# Fitting a minibinder to a transposase helix-turn-helix protein

A phenylalanine on a lysine-rich loop is the landmark of this site, lying beside a helical surface that mixes charged, polar and nonpolar side chains. The target is a transposase putative helix-turn-helix domain-containing protein from Cyanophyceae, and the binder is a helical minibinder of 87 residues. Every complex described here is a computed model, and every outcome is a prediction drawn from those models.

Target sequence: MQSIKTKLKVNNYQKTILAKHAGVARHAYNWGLATCIKEYEETKKRPSAITLHKRLVAEVKSVNPWYYEVSKCAPQQALRDLERAFKNFLTIPSRGFPKFKKKVEKTIFI

Starting binder: ESALLRYLKSMLRGNPSFRSLLGPEYEDLSDEAVDNINRVYELLFQEGDVSAANELMASFSDHTADAFNAVLGAAVFRFDDGEDDDQ

Backbone model:
């Protein structure tokens, strides 16, 4: 008996677009986290999500043109997710410090 | 090199008590795994090369990635104690 994983088919174009969005989101998140850590070490202040977004456009997108191959919402949402992770860490005792994201190769759509 | 980076690099090599706090499995990290962890810290915090850091992190086993994040979290707990959000 073989179980069926219906709706797992994603054409090569869709796989490429999803991977590019995930890559941009991961890069923006990890860049934002590294930037927050560096800034806090130096100034004892964490930059806001708005400040991070302005810096990402000026410093990251300008030298990583593959950012423009995906929706601008991907890096913006990644920075909002980072802001939420910091707020959770600071306000919820069981939540740990935000973690750098590692590439995940497993893609299963059901 | 920043004080944060020096602290991060010392944790897995120069602090056996810290490896024990992470858990017994982190005491078995190879020198190569520790070198790679510290290289990602350099790429992120000294060089600002997030793309290169991401490529190297993609090669991490889950164990190595957990150690990387655990060391970082421990270091940053130190600096959060130095800044109180309560005014």
């Amino acid at each position: 008996m073989q179980s069926i994983k219906t709706k797992l088919k994603v054409n090569n174009y869709q796989k490429t677009i999803l991977a590019k969005h995930a890559g941009v989101a991961r890069h923006a998140y990890n860049w934002g986290l590294a930037t927050c850590i560096k800034e806090y070490e130096e100034t004892k202040k964490r930059p806001s999500a708005i400040t991070l977004h302005k810096r990402l456009v000026a410093e990251v997108k300008s030298v990583n043109p593959w950012y423009y191959e995906v929706s601008k919402c991907a890096p913006q949402q990644a920075l909002r997710d980072l802001e939420r992770a910091f707020k959770n860490f600071l306000t919820i005792p069981s939540r740990g410090f935000p973690k750098f994201k590692k590439k995940v190769e497993k893609t299963i759509f059901i | 090199e920043s004080a944060l980076l020096r602290y991060l690099k010392s944790m897995l090599r120069g602090n056996p008590s810290f490896r024990s706090l992470l858990g017994p499995e982190y005491e078995d990290l190879s020198d190569e795994a520790v070198d790679n962890i510290n290289r990602v810290y350099e790429l992120l915090f000294q060089e600002g090369d997030v793309s290169a850091a991401n490529e190297l992190m993609a090669s991490f086993s889950d164990h190595t990635a957990d150690a990387f994040n655990a060391v970082l979290g421990a270091a940053v707990f130190r600096f959060d104690d130095g800044e109180d959000d309560d005014q």

At the start, the binder's Leu44, Phe45, Phe68 and Leu72 surround that landmark, the target's Phe100. Each mutant is made from the running best binder and compared with it.

## The basic patch around the target's Arg26

What do A58D in helix 4 and F77R in helix 5 do to the starting design? They make it a far better predicted binder, and this mutant becomes the running best. Ala58 has no steady partner, whereas Asp58 forms a salt bridge with the target's Arg26, which the binder's Asn54 now also engages. Arg77 gives up the old ring's contact with the target's Phe89. The new charge pair is the likelier source of the gain, though the mutations are not tested separately.

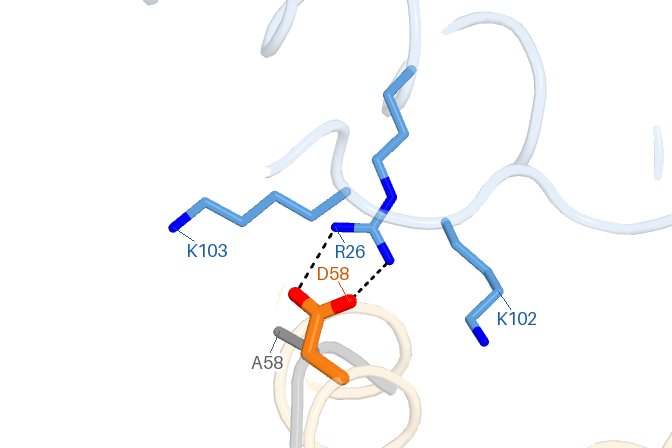
A58D is shown with the old side chain in gray, the new one in orange, and the target's Arg26, Lys102 and Lys103 in blue. Dashes in these pictures mark polar contacts in a single prediction; only those that persist from model to model count as bonds in the text.

How does D58L fare, paired with D84G in the binder's tail? The mutant is inferior by the score and is set aside. Leu58 rests against the target's Lys103 but cannot pair with the charge of Arg26. Position 84 has no lasting contact in either form, which points to the missing salt bridge.

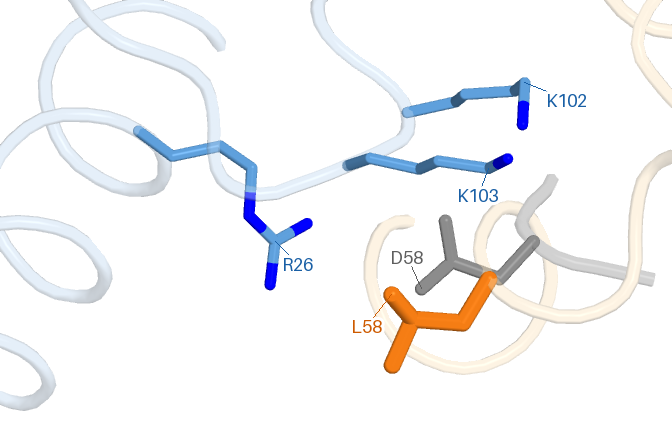
D58L appears beside the target's Arg26, Lys102 and Lys103.

What about D58A together with V76L in helix 5? This is a far poorer predicted binder. In the running best, Asp58 pairs with the target's Arg26, and Val76 lies against the target's Ile37 and Phe97. The mutant cannot be placed reliably, so its contacts cannot tell us which change matters more.

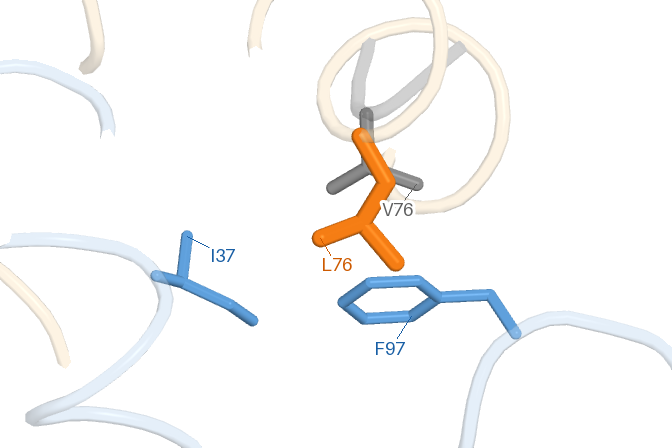
V76L is shown near the target's Ile37 and Phe97, with the mutant laid onto the earlier pose.

## The nonpolar center

What follows from L4K in helix 1 and F45M in helix 3? The design becomes far inferior by the score. Leu4 had leaned on the target's Glu41, and Phe45 on its Ala34, Ile37 and Phe100, but no dependable arrangement emerges for the mutant. A flexible methionine may fill that patch less well than a ring, although the lysine could also be responsible.

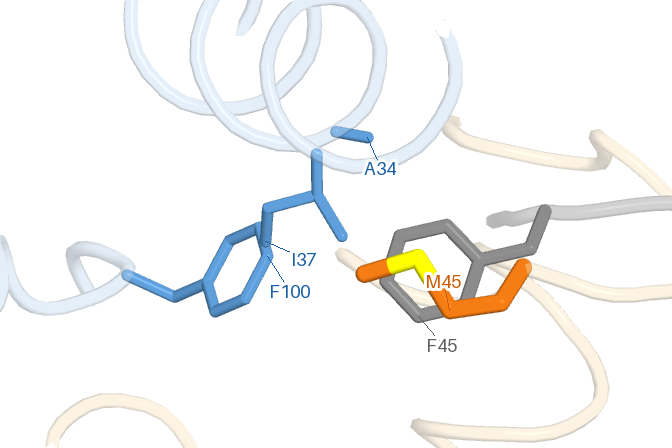
F45M is drawn with the target's Ala34, Ile37 and Phe100.

How does the binder respond to L44M, V50T and N69Y, in helices 3, 4 and 5, plus Q87S at its end? It is a much poorer predicted binder, and it sits differently on the target. Position 44 leaves the target's Ala34 and Phe100 for Tyr13, Ile17 and His21. Position 50 leaves the target's His27, Asn30 and Trp31 and only grazes Tyr13 and Ile17. Where Asn69 brushed the target's Lys99, Tyr69 hydrogen bonds to its His21, while position 87 stays free. With the whole pose changed, no single mutation can be blamed.

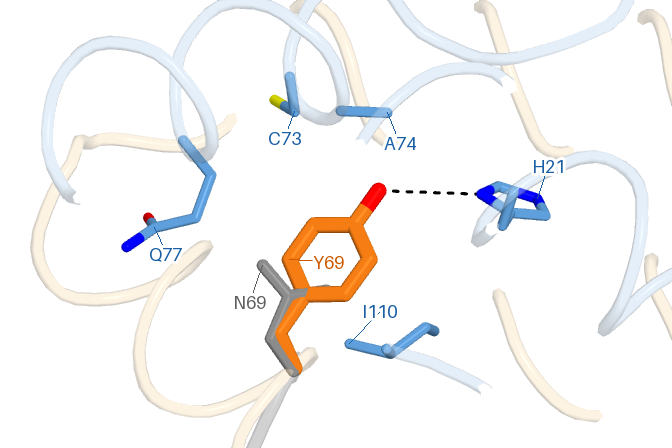
N69Y is shown near the target's His21, Cys73 and Ala74, with the old binder laid onto the new pose.

## Helix 4 and the rim at the target's Tyr40

What happens with S51D and N54D in helix 4, and H63N and D80F in helix 5? The combination is inferior by the score. Asp51 keeps the hydrogen bond to the target's His27, and Asp54 keeps the one to its Asn30 while adding a salt bridge to Arg26. Phe80 reaches the target's Ile37, Tyr40 and Phe86, and position 63 has no steady partner. However, the binder's Val50 loses touch with His27 and Asn30, which may offset these additions.

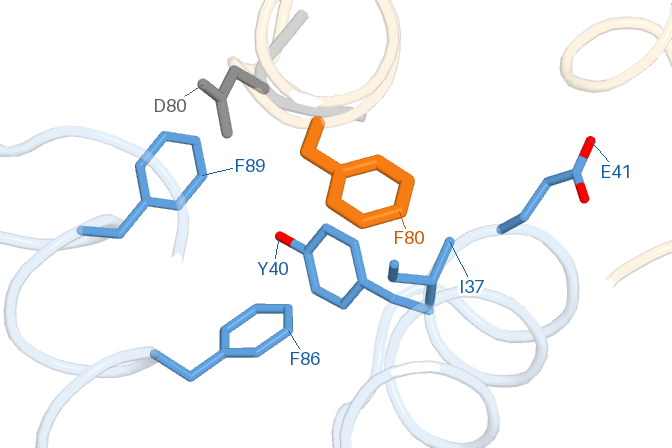
D80F appears among the target's Ile37, Tyr40, Glu41, Phe86 and Phe89.

And if D80F comes with D81F, in the loop just after helix 5? The result is a better predicted binder, and both mutations join the running best. Asp80 only skimmed the target's Phe89, and Asp81 had no stable contact. Now Phe80 lies against the target's Tyr40 and Glu41, with a backbone hydrogen bond to Tyr40, while Phe81 meets its Phe89 and Leu90. The binder's Ser2 and Ala3 also gain hydrogen bonds to Glu41. Rings plausibly suit this partly aromatic rim better than carboxylates, which are costly to remove from water.

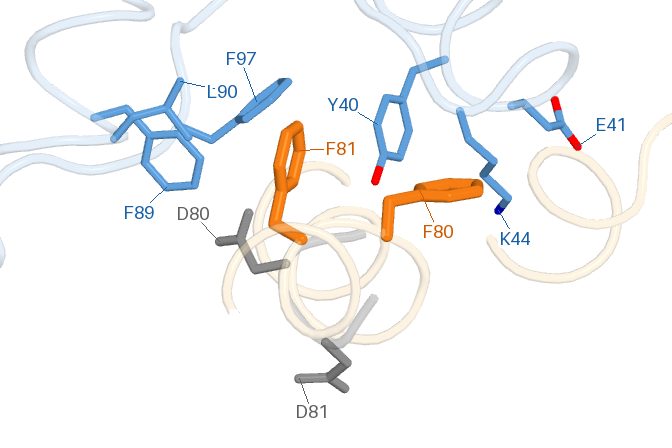
D80F and D81F are shown with the target's Tyr40, Glu41, Phe89 and Leu90, the old binder laid onto the new pose.

Where do N54D and the reversal F80D leave the design? They leave it inferior by the score. Asp54 still touches the target's Arg26 and hydrogen bonds to its Asn30, but lacks the backbone bond to Arg26. Asp80 retains the backbone bond to the target's Tyr40 without the ring's packing on Tyr40 and Glu41. Either loss could contribute.

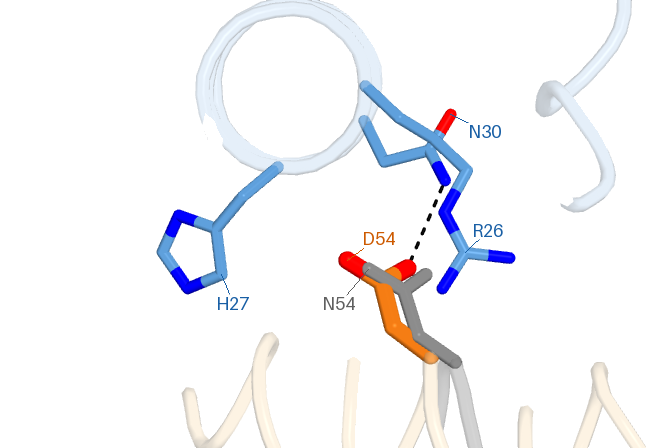
N54D is drawn beside the target's Arg26, His27 and Asn30.

What is the effect of two isoleucines, N54I and F81I? They give a far poorer predicted binder. Ile54 touches the target's His27 and Asn30, but the hydrogen bonds to Asn30 and Arg26 are gone. Ile81 holds the target's Phe89 and loses Leu90. A nonpolar side chain facing polar partners is a likely cost, though it is not isolated here.

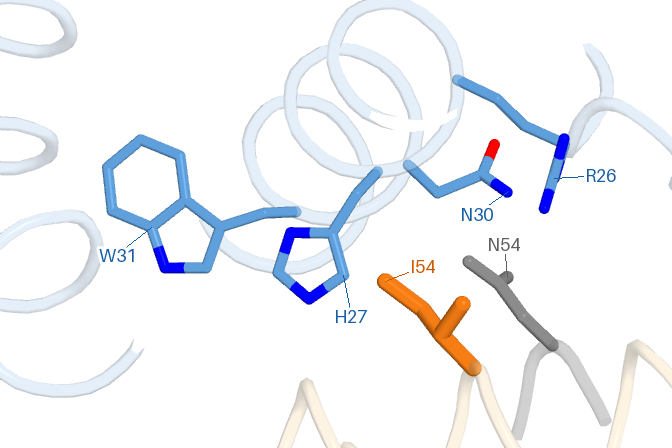
N54I appears with the target's Arg26, His27, Asn30 and Trp31.

How do L4H, N54M, V76W and F80V work out together? By the score, this mutant is far inferior. His4 stays against the target's Glu41 without the backbone hydrogen bond, Met54 loses the bond to the target's Asn30, and Val80 makes no steady contact. Trp76 spreads from the target's Phe97 onto Ile37 and Tyr40, but that wider reach apparently cannot cover the losses.

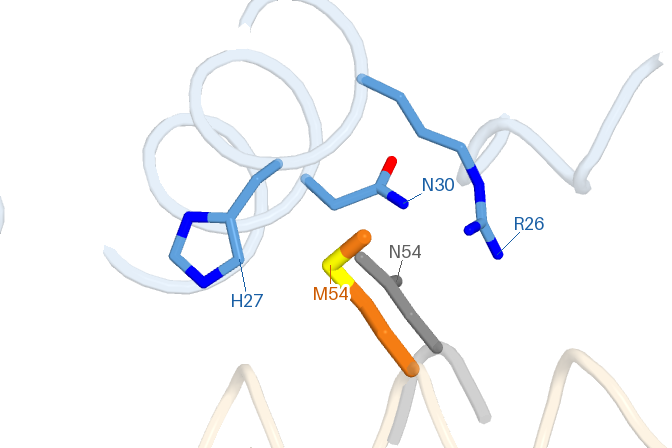
N54M is shown next to the target's Arg26, His27 and Asn30.

## Helix 3 and the binder's tail

What comes of enlarging two side chains with L44W and D58Y? A much poorer predicted binder results. Trp44 adds the target's Asn30 and Trp31 to leucine's partners, Ala34 and Phe100, while Tyr58 lies on the target's Arg26 and Lys103 with no salt bridge. The binder's Val50, Ser51 and Asn54 also lose contacts, so crowding by tryptophan may compound the loss of charge.

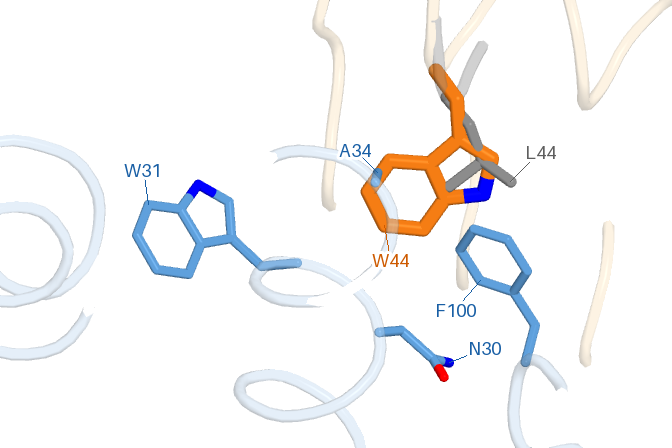
L44W is drawn among the target's Asn30, Trp31, Ala34 and Phe100.

How does F80D fare alongside F81Y? The pair is far inferior by the score. The two phenylalanines had covered the target's Tyr40, Glu41, Phe89 and Leu90, and without them the binder's placement is uncertain. Making both positions more polar may undermine the rim, but there are no trustworthy contacts to confirm it.

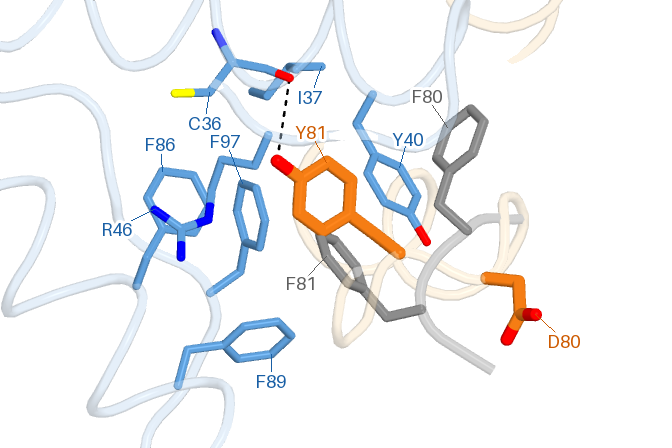
F81Y and F80D appear with target residues including Tyr40, Phe86 and Phe89.

What if F45E is combined with F81M? This mutant is a far poorer predicted binder. Phe45 spans the target's Ala34, Ile37, Lys38 and Phe100, whereas Glu45 merely brushes Lys38. Met81 keeps the target's Phe89 but not Leu90. Lost nonpolar packing probably explains the drop, and a nearby lysine evidently does not guarantee an acid a salt bridge.

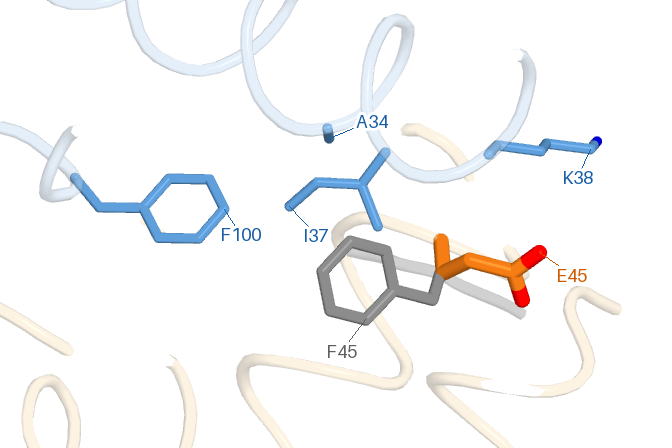
F45E is shown with the target's Ala34, Ile37, Lys38 and Phe100.

## Along the target's lysine-rich loop

What do L4F, M57F in helix 4, A65S in helix 5 and E83N in the tail produce? The mutant is superior by the score and becomes the running best. Phe4 keeps its hold on the target's Glu41 and adds Ile37. Met57 touched only the target's Phe100, but Phe57 extends along Lys101 and Lys102, whose long hydrocarbon stems can support a ring. Ser65 meets Lys102 more fully than alanine did, and position 83 remains unengaged. The binder's Phe60 and Asn69 regain hydrogen bonds to this loop. A closer overall fit seems likely, though no one mutation can take the credit.

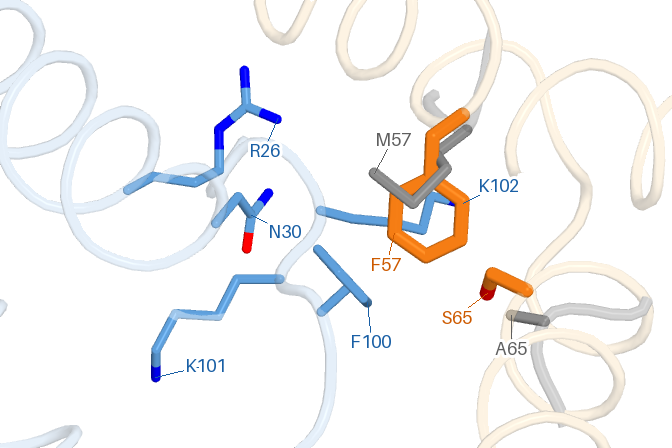
M57F and A65S are drawn with the target's Arg26, Asn30, Phe100, Lys101 and Lys102.

What changes with S51D, N54D, F57I and S65F? By the score, very little, so the running best stays. Asp51 preserves the bond to the target's His27, and Asp54 preserves the bond to its Asn30 while forming a salt bridge with Arg26. Ile57 retains only the target's Lys102, but Phe65 now covers Phe100, Lys101 and Lys102. One ring may be standing in for the other.

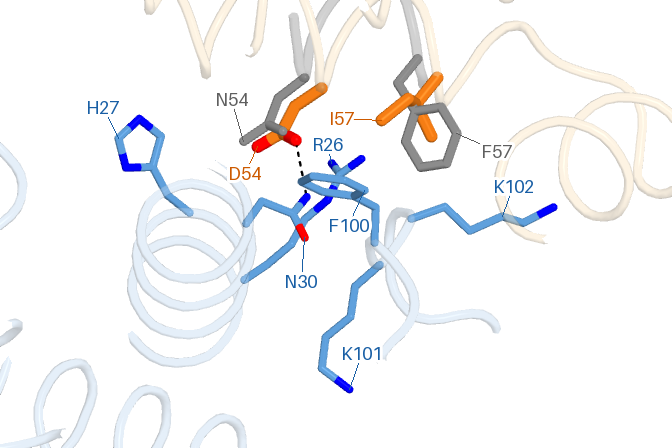
N54D and F57I appear beside the target's Arg26, Asn30, Phe100 and Lys102.

And how do N54D, F57I and S65F fare with N69D? The mutant is about as good a predicted binder as the running best and is not carried forward. Asp54 again pairs with the target's Arg26, and Asp69 trades a hydrogen bond to the target's Phe100 backbone for a salt bridge with Lys99. Ile57 makes only glancing contact, and Phe65 touches just the target's Lys102. The added charge pairs may balance the thinner packing.

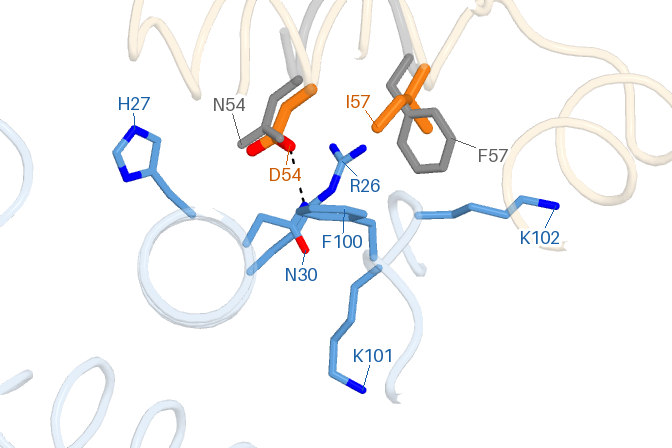
N54D and F57I are shown with the target's Arg26, His27, Asn30 and Phe100 through Lys102.

## The whole interface

The best design overall carries L4F, M57F, A58D, A65S, F77R, D80F, D81F and E83N. It is a far better predicted binder than the start, and its interface is modeled with confidence.

Final binder: ESAFLRYLKSMLRGNPSFRSLLGPEYEDLSDEAVDNINRVYELLFQEGDVSAANELFDSFSDHTSDAFNAVLGAAVRRFFFGNDDDQ

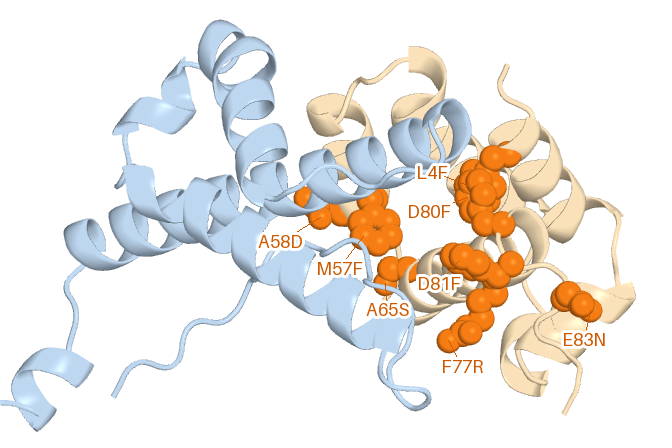
The final complex shows the target in pale blue and the binder in pale orange, with side chains that differ from the start as orange spheres.

The predictions favor a nonpolar center, with the binder's Leu44, Phe45, Phe68 and Leu72 covering the target's Ala34, Ile37 and Phe100. Beside it, they favor an acid at binder position 58 for the target's Arg26, and hydrogen bonding side chains at 51 and 54 for its His27 and Asn30. Aromatic rings suit the edges: the binder's Phe4 by the target's Ile37 and Glu41, Phe57 (or perhaps Phe65) along the lysine-rich loop, and Phe80 and Phe81, which both rest on the target's Tyr40 in the final model.

Because the mutations come in groups, the warnings are inferences. The predictions disfavor removing the charge at binder position 58, making 54 nonpolar, enlarging 44 to tryptophan, or replacing the phenylalanines at 45, 80 and 81.